Side-chain substitutions in a minibinder against a DUF2017 domain-containing protein

The target was a DUF2017 domain-containing protein from Actinomycetota.

Target sequence: MEIIKLEGGLLSINFDETEKELLNDLTQDLLVKLGNEDPQALIPRLFPDAILNEPDLDSEYRAMTAHQLENSHRKALEALNLLTSEKEISLDDLILVIKGLNIIRLELGEELDIDDDSQSPPADDSNHYRLWIVFQYLGQILSQCIEEFERNF

Starting binder sequence: ESESGLYLLVKQYVDDYEPVLPGITDEQLADFIAHFVKQAAAIQSGVSDDMADRVFRILRDDYRAWIERVR

Backbone model:
């Protein structure tokens, strides 16, 4: 991926064909999970607890916010999928790309059981190792997007 | 800077909860924001404890100010 700053507060983001295919596959996989009858059970990191020490109140607040969270995640993933093909994007579009990349990384981190102290590659099988490579790669893309956004403060 | 990135990532999540934030206590809000800061820091490289704490305090104070305006 390559980001070029244009005049008028626009950006050119250039994904190669391999990057577009990967991002499209990952966004579609998550969009399928969001369309499940119980997405909170399937992808819990995208539906975190609102109130940590009050489980009954938390359950109520989760029910009040679940639809908005689902719609917000869907919007970001759909925007990421669409914006990989656009030649010029705004800073507002870049914010949606950043959100979509972070959503994908949160899900991959859960599948890889990543926590604060562990970002070492898994040793036990090649499928987890491939997911870890993707997780690290998306982290590099996300970091580049955040750095470009920061330049515009 | 990694600090501005962490702020952005956490703010994007907390904004989705704005309908329920005015109904919680200041302590519950602080715990809520701290939870998201920890979650975002777990998947982002280069986040120190000091950076996470600064981002937490900025976001907590920003949302407290917003809640006071809408109550």
């Amino acid at each position: 991926m390559e980001i070029i700053k244009l005049e008028g507060g626009l950006l050119s983001i250039n994904f190669d064909e391999t990057e577009k295919e990967l991002l499209n596959d990952l966004t579609q996989d998550l969009l399928v999970k969001l369309g499940n009858e119980d997405p909170q059970a399937l992808i819990p990191r995208l539906f975190p607890d609102a109130i940590l020490n009050e489980p009954d109140l938390d359950s109520e607040y989760r029910a009040m916010t679940a639809h908005q969270l689902e719609n917000s995640h869907r919007k970001a993933l759909e925007a990421l999928n669409l914006l990989t093909s656009e030649k010029e994007i705004s800073l507002d579009d870049l914010i949606l790309v950043i959100k979509g990349l972070n959503i994908i990384r949160l899900e991959l981190g859960e599948e890889l059981d990543i926590d604060d102290d562990s970002q070492s590659p898994p040793a036990d099988d090649s499928n987890h190792y491939r997911l870890w490579i993707v997780f690290q790669y998306l982290g590099q893309i996300l970091s580049q997007c955040i750095e470009e956004f920061e330049r515009n403060f | 800077e990694s600090e501005s990135g962490l702020y952005l990532l956490v703010k994007q999540y907390v904004d989705d909860y704005e309908p329920v934030l005015p109904g919680i206590t200041d302590e519950q809000l602080a715990d809520f924001i701290a939870h998201f800061v920890k979650q975002a820091a777990a998947i982002q490289s280069g986040v120190s404890d000091d950076m996470a704490d600064r981002v937490f305090r900025i976001l907590r104070d920003d949302y407290r100010a917003w809640i006071e305006r809408v109550r």

All structures and effects described here were predicted by a structural model and, though plausible, have not been checked by experiment.

Step 1. The substitution S45Q lengthened a binder loop residue that only grazed target Q119. It was predicted to be harmless, with no real gain, so the starting sequence remained the working design. The glutamine formed a hydrogen bond to target Q136, while binder Y17 and K38 gained contact with target P48 and D116, respectively. A hydrogen bond in an exposed loop may do little more than replace one with water.

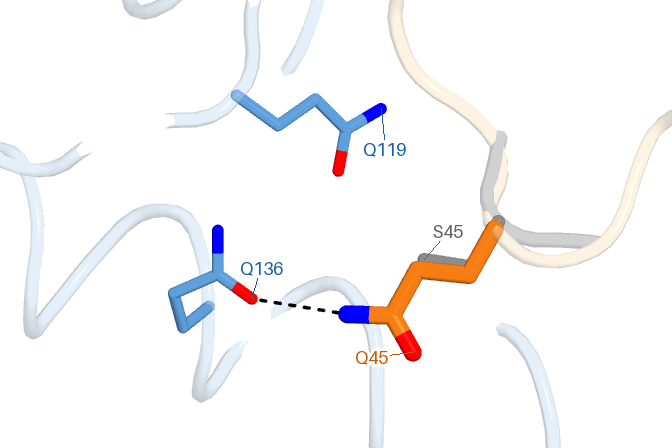
S45Q beside target Q119 and Q136, with the old side chain in gray, the new one in orange and the target's residues in blue. Here and below, any dashes link polar atoms that lie close in one sampled model; the text follows the consensus of the predictions, so the two can differ.

Step 2. In the binder's second helix, D31E extended an acidic side chain that lay just within reach of target L52. The change was predicted to be neutral and was not kept. Glutamate carried the same charge and made the same marginal contact, which probably left the interface much as it was.

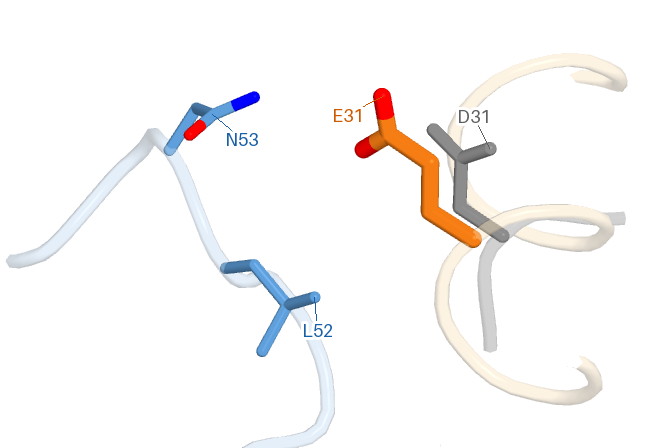
D31E near target L52 and N53.

Step 3. Q12M, in the first helix, replaced a glutamine that hydrogen-bonded to the backbone of target I95 and rested against target K99. The prediction was that this was harmless, and the working design stayed unchanged. Methionine gave up the hydrogen bond but lay against both I98 and K99 of the target, so added nonpolar contact may have offset the loss.

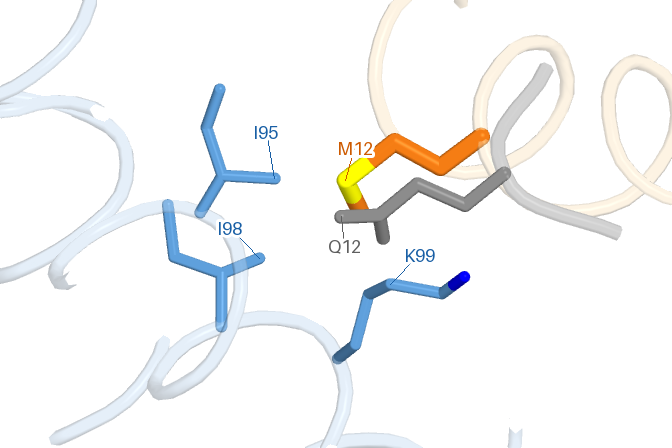
Q12M with target I95, I98 and K99.

Step 4. Q12S shortened the same glutamine, which reached target I95 and K99, while keeping the position polar. This substitution was predicted to be harmful and was discarded. The variant could not be placed reliably on the target, so its contacts were uncertain. Since methionine had been tolerated, the loss of side-chain bulk was a likelier cause than the loss of the amide.

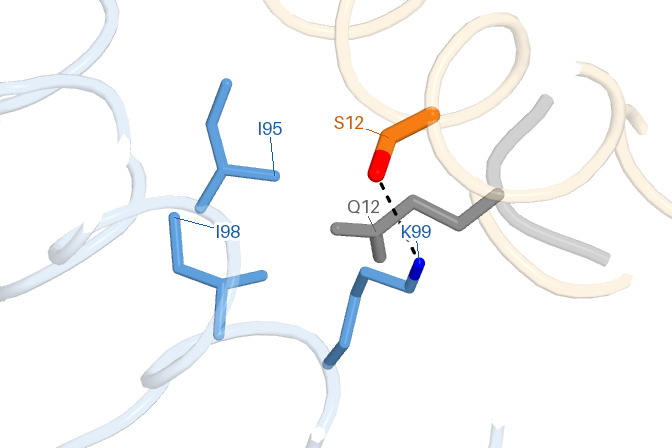
Q12S with target I95, I98 and K99.

Step 5. Y13R put arginine in place of a first-helix tyrosine that lay against target H73 and L106. It was predicted to be very helpful, and the variant became the working design. Arginine retained the contact with L106 and hydrogen-bonded to the backbone of target R45. Elsewhere, binder S4 exchanged its packing against target E150 for a hydrogen bond, binder L9 reached target L142, and binder A42 lost a backbone hydrogen bond to target Q119. Arginine probably suited the site because its hydrocarbon stem could cover the leucine while its polar tip reached a backbone carbonyl.

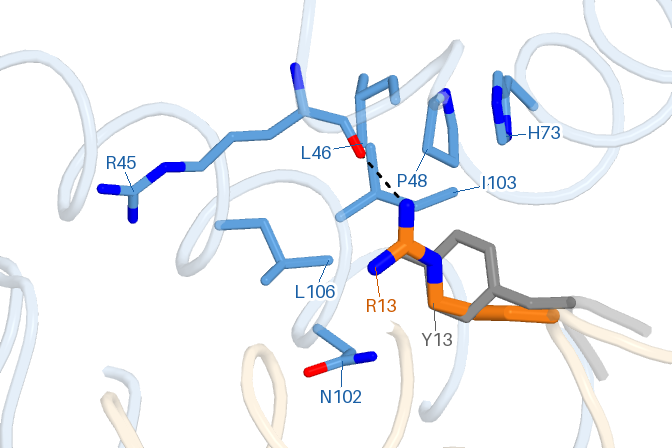
Y13R among target residues including R45, H73 and L106.

Step 6. F36Y added a hydroxyl group to a second-helix phenylalanine that sat against target P48. The model predicted a harmful effect, and phenylalanine was retained. Tyrosine still touched P48, so the contacts did not explain the result. One possibility was that the site lacked either room or a polar partner for the hydroxyl.

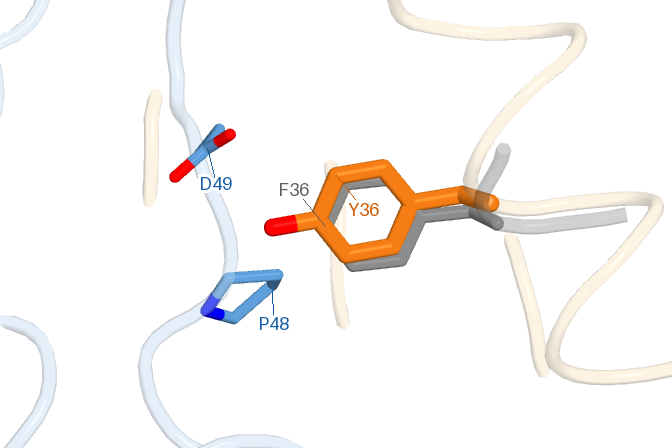
F36Y beside target P48 and D49.

Step 7. In the loop between the binder's first two helices, I24M replaced an isoleucine in contact with target I51 and Y61. This change was predicted to be helpful and was carried forward alongside Y13R. Methionine touched the same residues, leaving no obvious explanation in the contacts. Its flexible, unbranched side chain may have settled against them more comfortably.

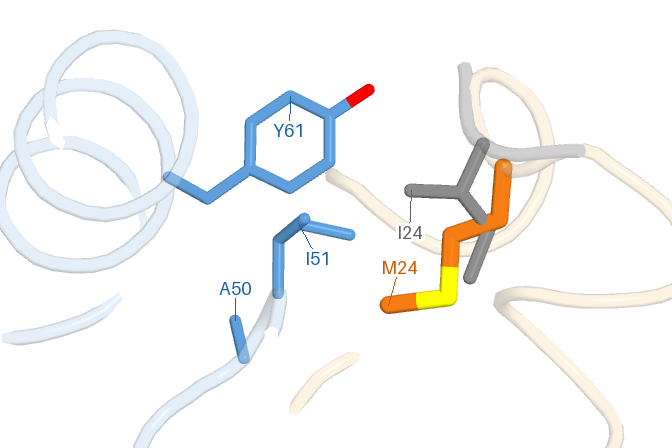
I24M with target A50, I51 and Y61.

Step 8. G5I introduced a branched side chain early in the first helix, where glycine made a backbone hydrogen bond to target E150. Predicted to be harmful, it was set aside. Isoleucine met target S143 and I146, and binder L8 also gained contact with I146, but the bond to E150 disappeared, as did one from binder Q39 to the backbone of target R45. The bulk probably kept the helix from approaching E150 closely, at a cost that the added packing did not repay.

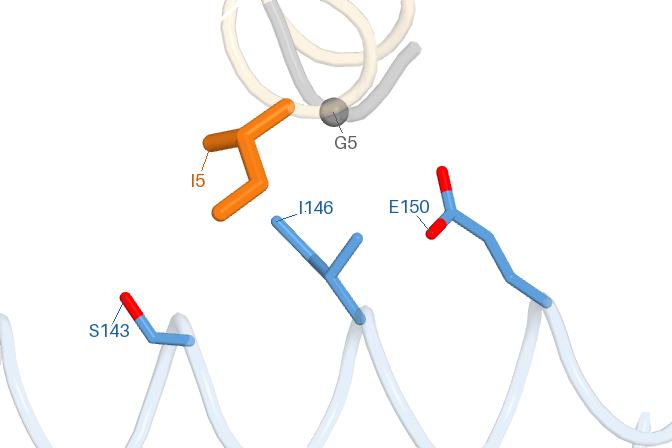
G5I near target S143, I146 and E150.

Step 9. R13P exchanged the first-helix arginine, which bonded to the backbone of target R45 and leaned on target L106, for proline. The substitution was predicted to be very harmful, and arginine stayed. Proline made no consistent contact, and the binder shifted on the target. Binder L9 left target L142, while binder D16 and Q39 lost their hydrogen bonds to target Q68 and R45, respectively. Proline lacks the backbone NH that a helix uses, so it probably distorted the helix as well as removing arginine's contacts.

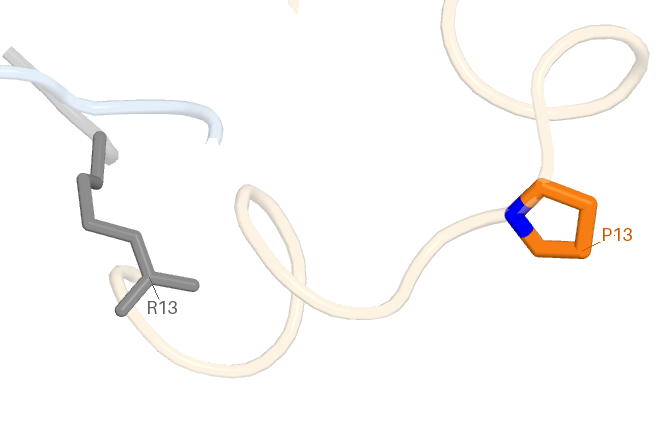
R13P with the previous binder superimposed on the new pose, and no target residue near enough to be drawn.

Step 10. Q12I placed isoleucine where glutamine hydrogen-bonded to the backbone of target I95 and engaged target K99 through both packing and a backbone hydrogen bond. It was predicted to be harmless but offered no advantage, and was not adopted. Isoleucine kept only the packing against K99, while binder L8 lost contact with target I98 and binder Q39 with target L106. Together with methionine and serine, this suggested that position 12 needed sufficient size more than polarity.

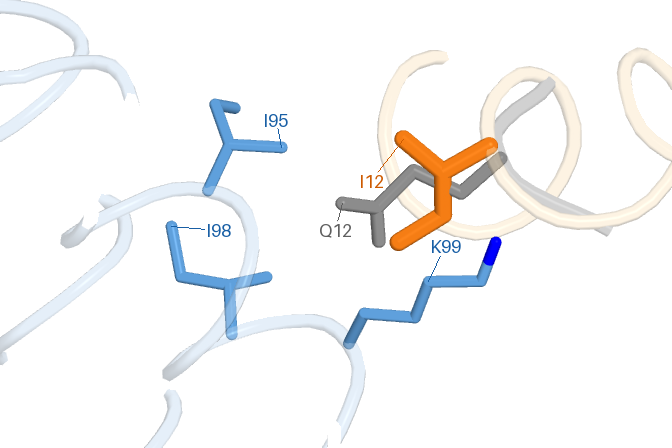
Q12I with target I95, I98 and K99.

Step 11. Near the end of the second helix, I43Q replaced an isoleucine that nestled against target R105, L106 and F135 and made a backbone hydrogen bond to R105. The predicted effect was neutral, leaving the working design as it was. Glutamine preserved all of this except the packing against R105. Binder K38 gained a salt bridge to target D116, and binder Q39 lost its bond to target R45, so the gains and losses may have balanced.

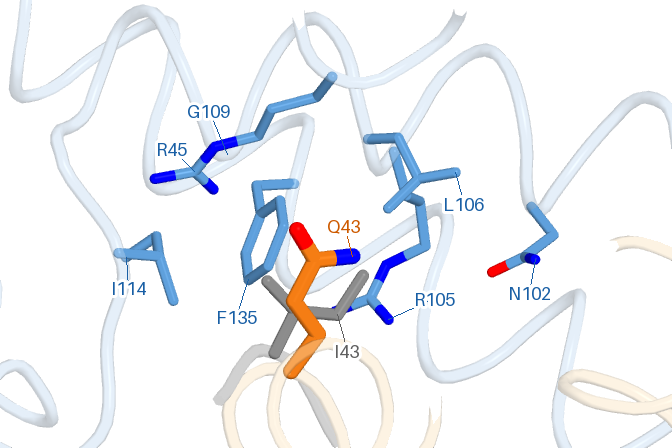
I43Q among target residues including R105, L106 and F135.

Step 12. P19L substituted leucine for a first-helix proline that touched target Q68. The exchange was predicted to be harmless and was not carried forward. Leucine contacted target M64 instead, and binder D16 lost its backbone hydrogen bond to target Q68. The new nonpolar contact seemed to be worth about as much as those it displaced.

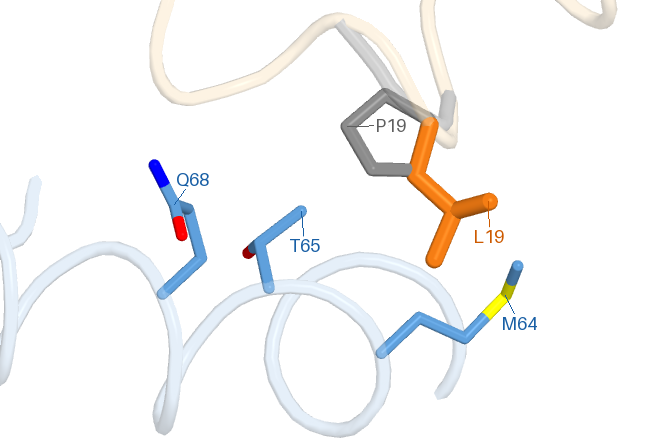
P19L near target M64, T65 and Q68.

Step 13. Y17F removed the hydroxyl from a first-helix tyrosine that lay among target P48, T65 and L69. The model predicted no appreciable change, and tyrosine remained. Phenylalanine held the same contacts, although binder Q39 lost its bond to target R45. The aromatic ring therefore appeared to supply most of what this position contributed.

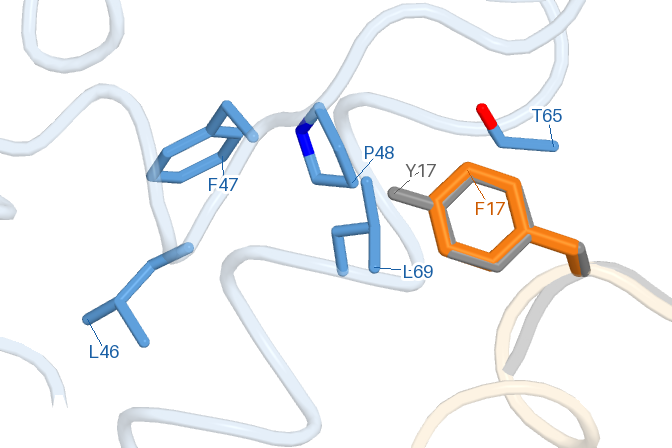
Y17F with target L46, F47, P48, T65 and L69.

Step 14. F36L replaced the second-helix ring resting on target P48 with a smaller aliphatic side chain. It was predicted to be helpful and joined Y13R and I24M in the working design. Leucine still touched P48. Binder Y17 now hydrogen-bonded to that proline's backbone and contacted target A50, and binder F32 reached target D49, although binder Q39 lost its contacts with target R45 and L106. Leucine had fared better than phenylalanine and tyrosine worse, suggesting that less bulk here let neighboring residues close in on the target's loop.

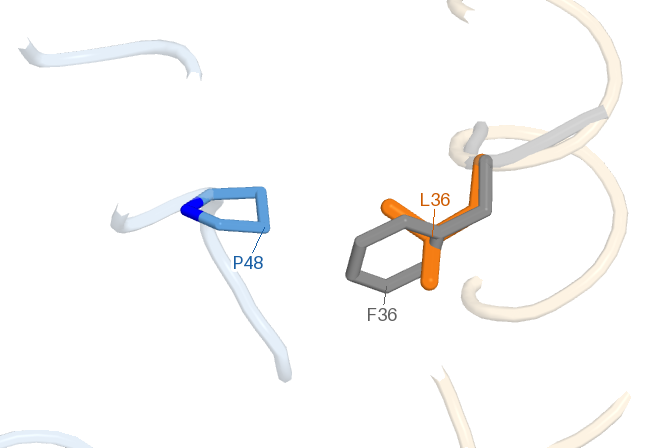
F36L beside target P48.

Step 15. At the start of the first helix, S4K introduced a positive charge where serine hydrogen-bonded to target E150. This was predicted to be harmless, without benefit, and serine was kept. Lysine lay against E150 but formed no salt bridge. Opposite charges may have gained little from proximity at a site probably open to water.

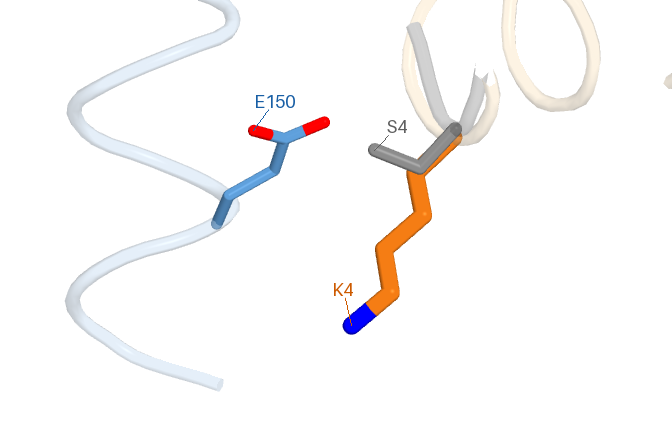
S4K beside target E150.

Step 16. Y17F was tried again, now that the tyrosine hydrogen-bonded to the backbone of target P48 as well as touching target P48, A50, T65 and L69. Once more it was predicted to be harmless, and the working design stood. Phenylalanine lost the hydrogen bond and the T65 contact but kept the rest, which again implied that the ring mattered more than the hydroxyl.

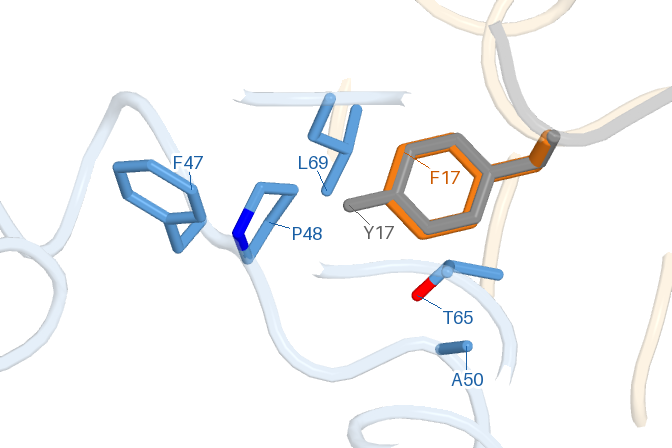
Y17F with target F47, P48, A50, T65 and L69.

The best design overall was Y13R+I24M+F36L. It was predicted to be far better than the starting design, and its interface was modelled with confidence.

Final binder sequence: ESESGLYLLVKQRVDDYEPVLPGMTDEQLADFIAHLVKQAAAIQSGVSDDMADRVFRILRDDYRAWIERVR

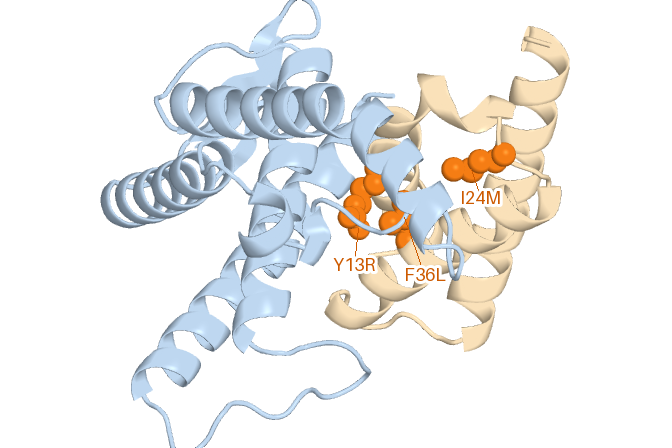
The whole final complex, with the target in pale blue, the binder in pale orange and the side chains of Y13R+I24M+F36L as orange spheres.

Against this target, the predictions favored two helices and a connecting loop that combined nonpolar packing with hydrogen bonds to the target's backbone. The largest gain came from arginine at binder position 13, lying over target L106 and reaching the backbone of target R45. They also favored flexible methionine at position 24, against target A50, I51 and Y61, and compact leucine at position 36, against target P48. Position 5 did better with glycine, close to target E150. Position 12 accepted a medium or long side chain, polar or not, against target K99, and position 17 accepted either tyrosine or phenylalanine. Binder L8, L9, V20 and F32 supplied further packing, and binder D16 a salt bridge to target K99, although none of these was varied.

The predictions disfavored proline at position 13 most strongly, and also a bulky isoleucine at 5, a short serine at 12 and aromatic rings at 36, especially tyrosine. The substitutions tried at positions 4, 19, 31, 43 and 45 made little difference, even when they added a contact. On the whole, the predictions favored matching the size and shape of a side chain to its site over simply touching more of the target.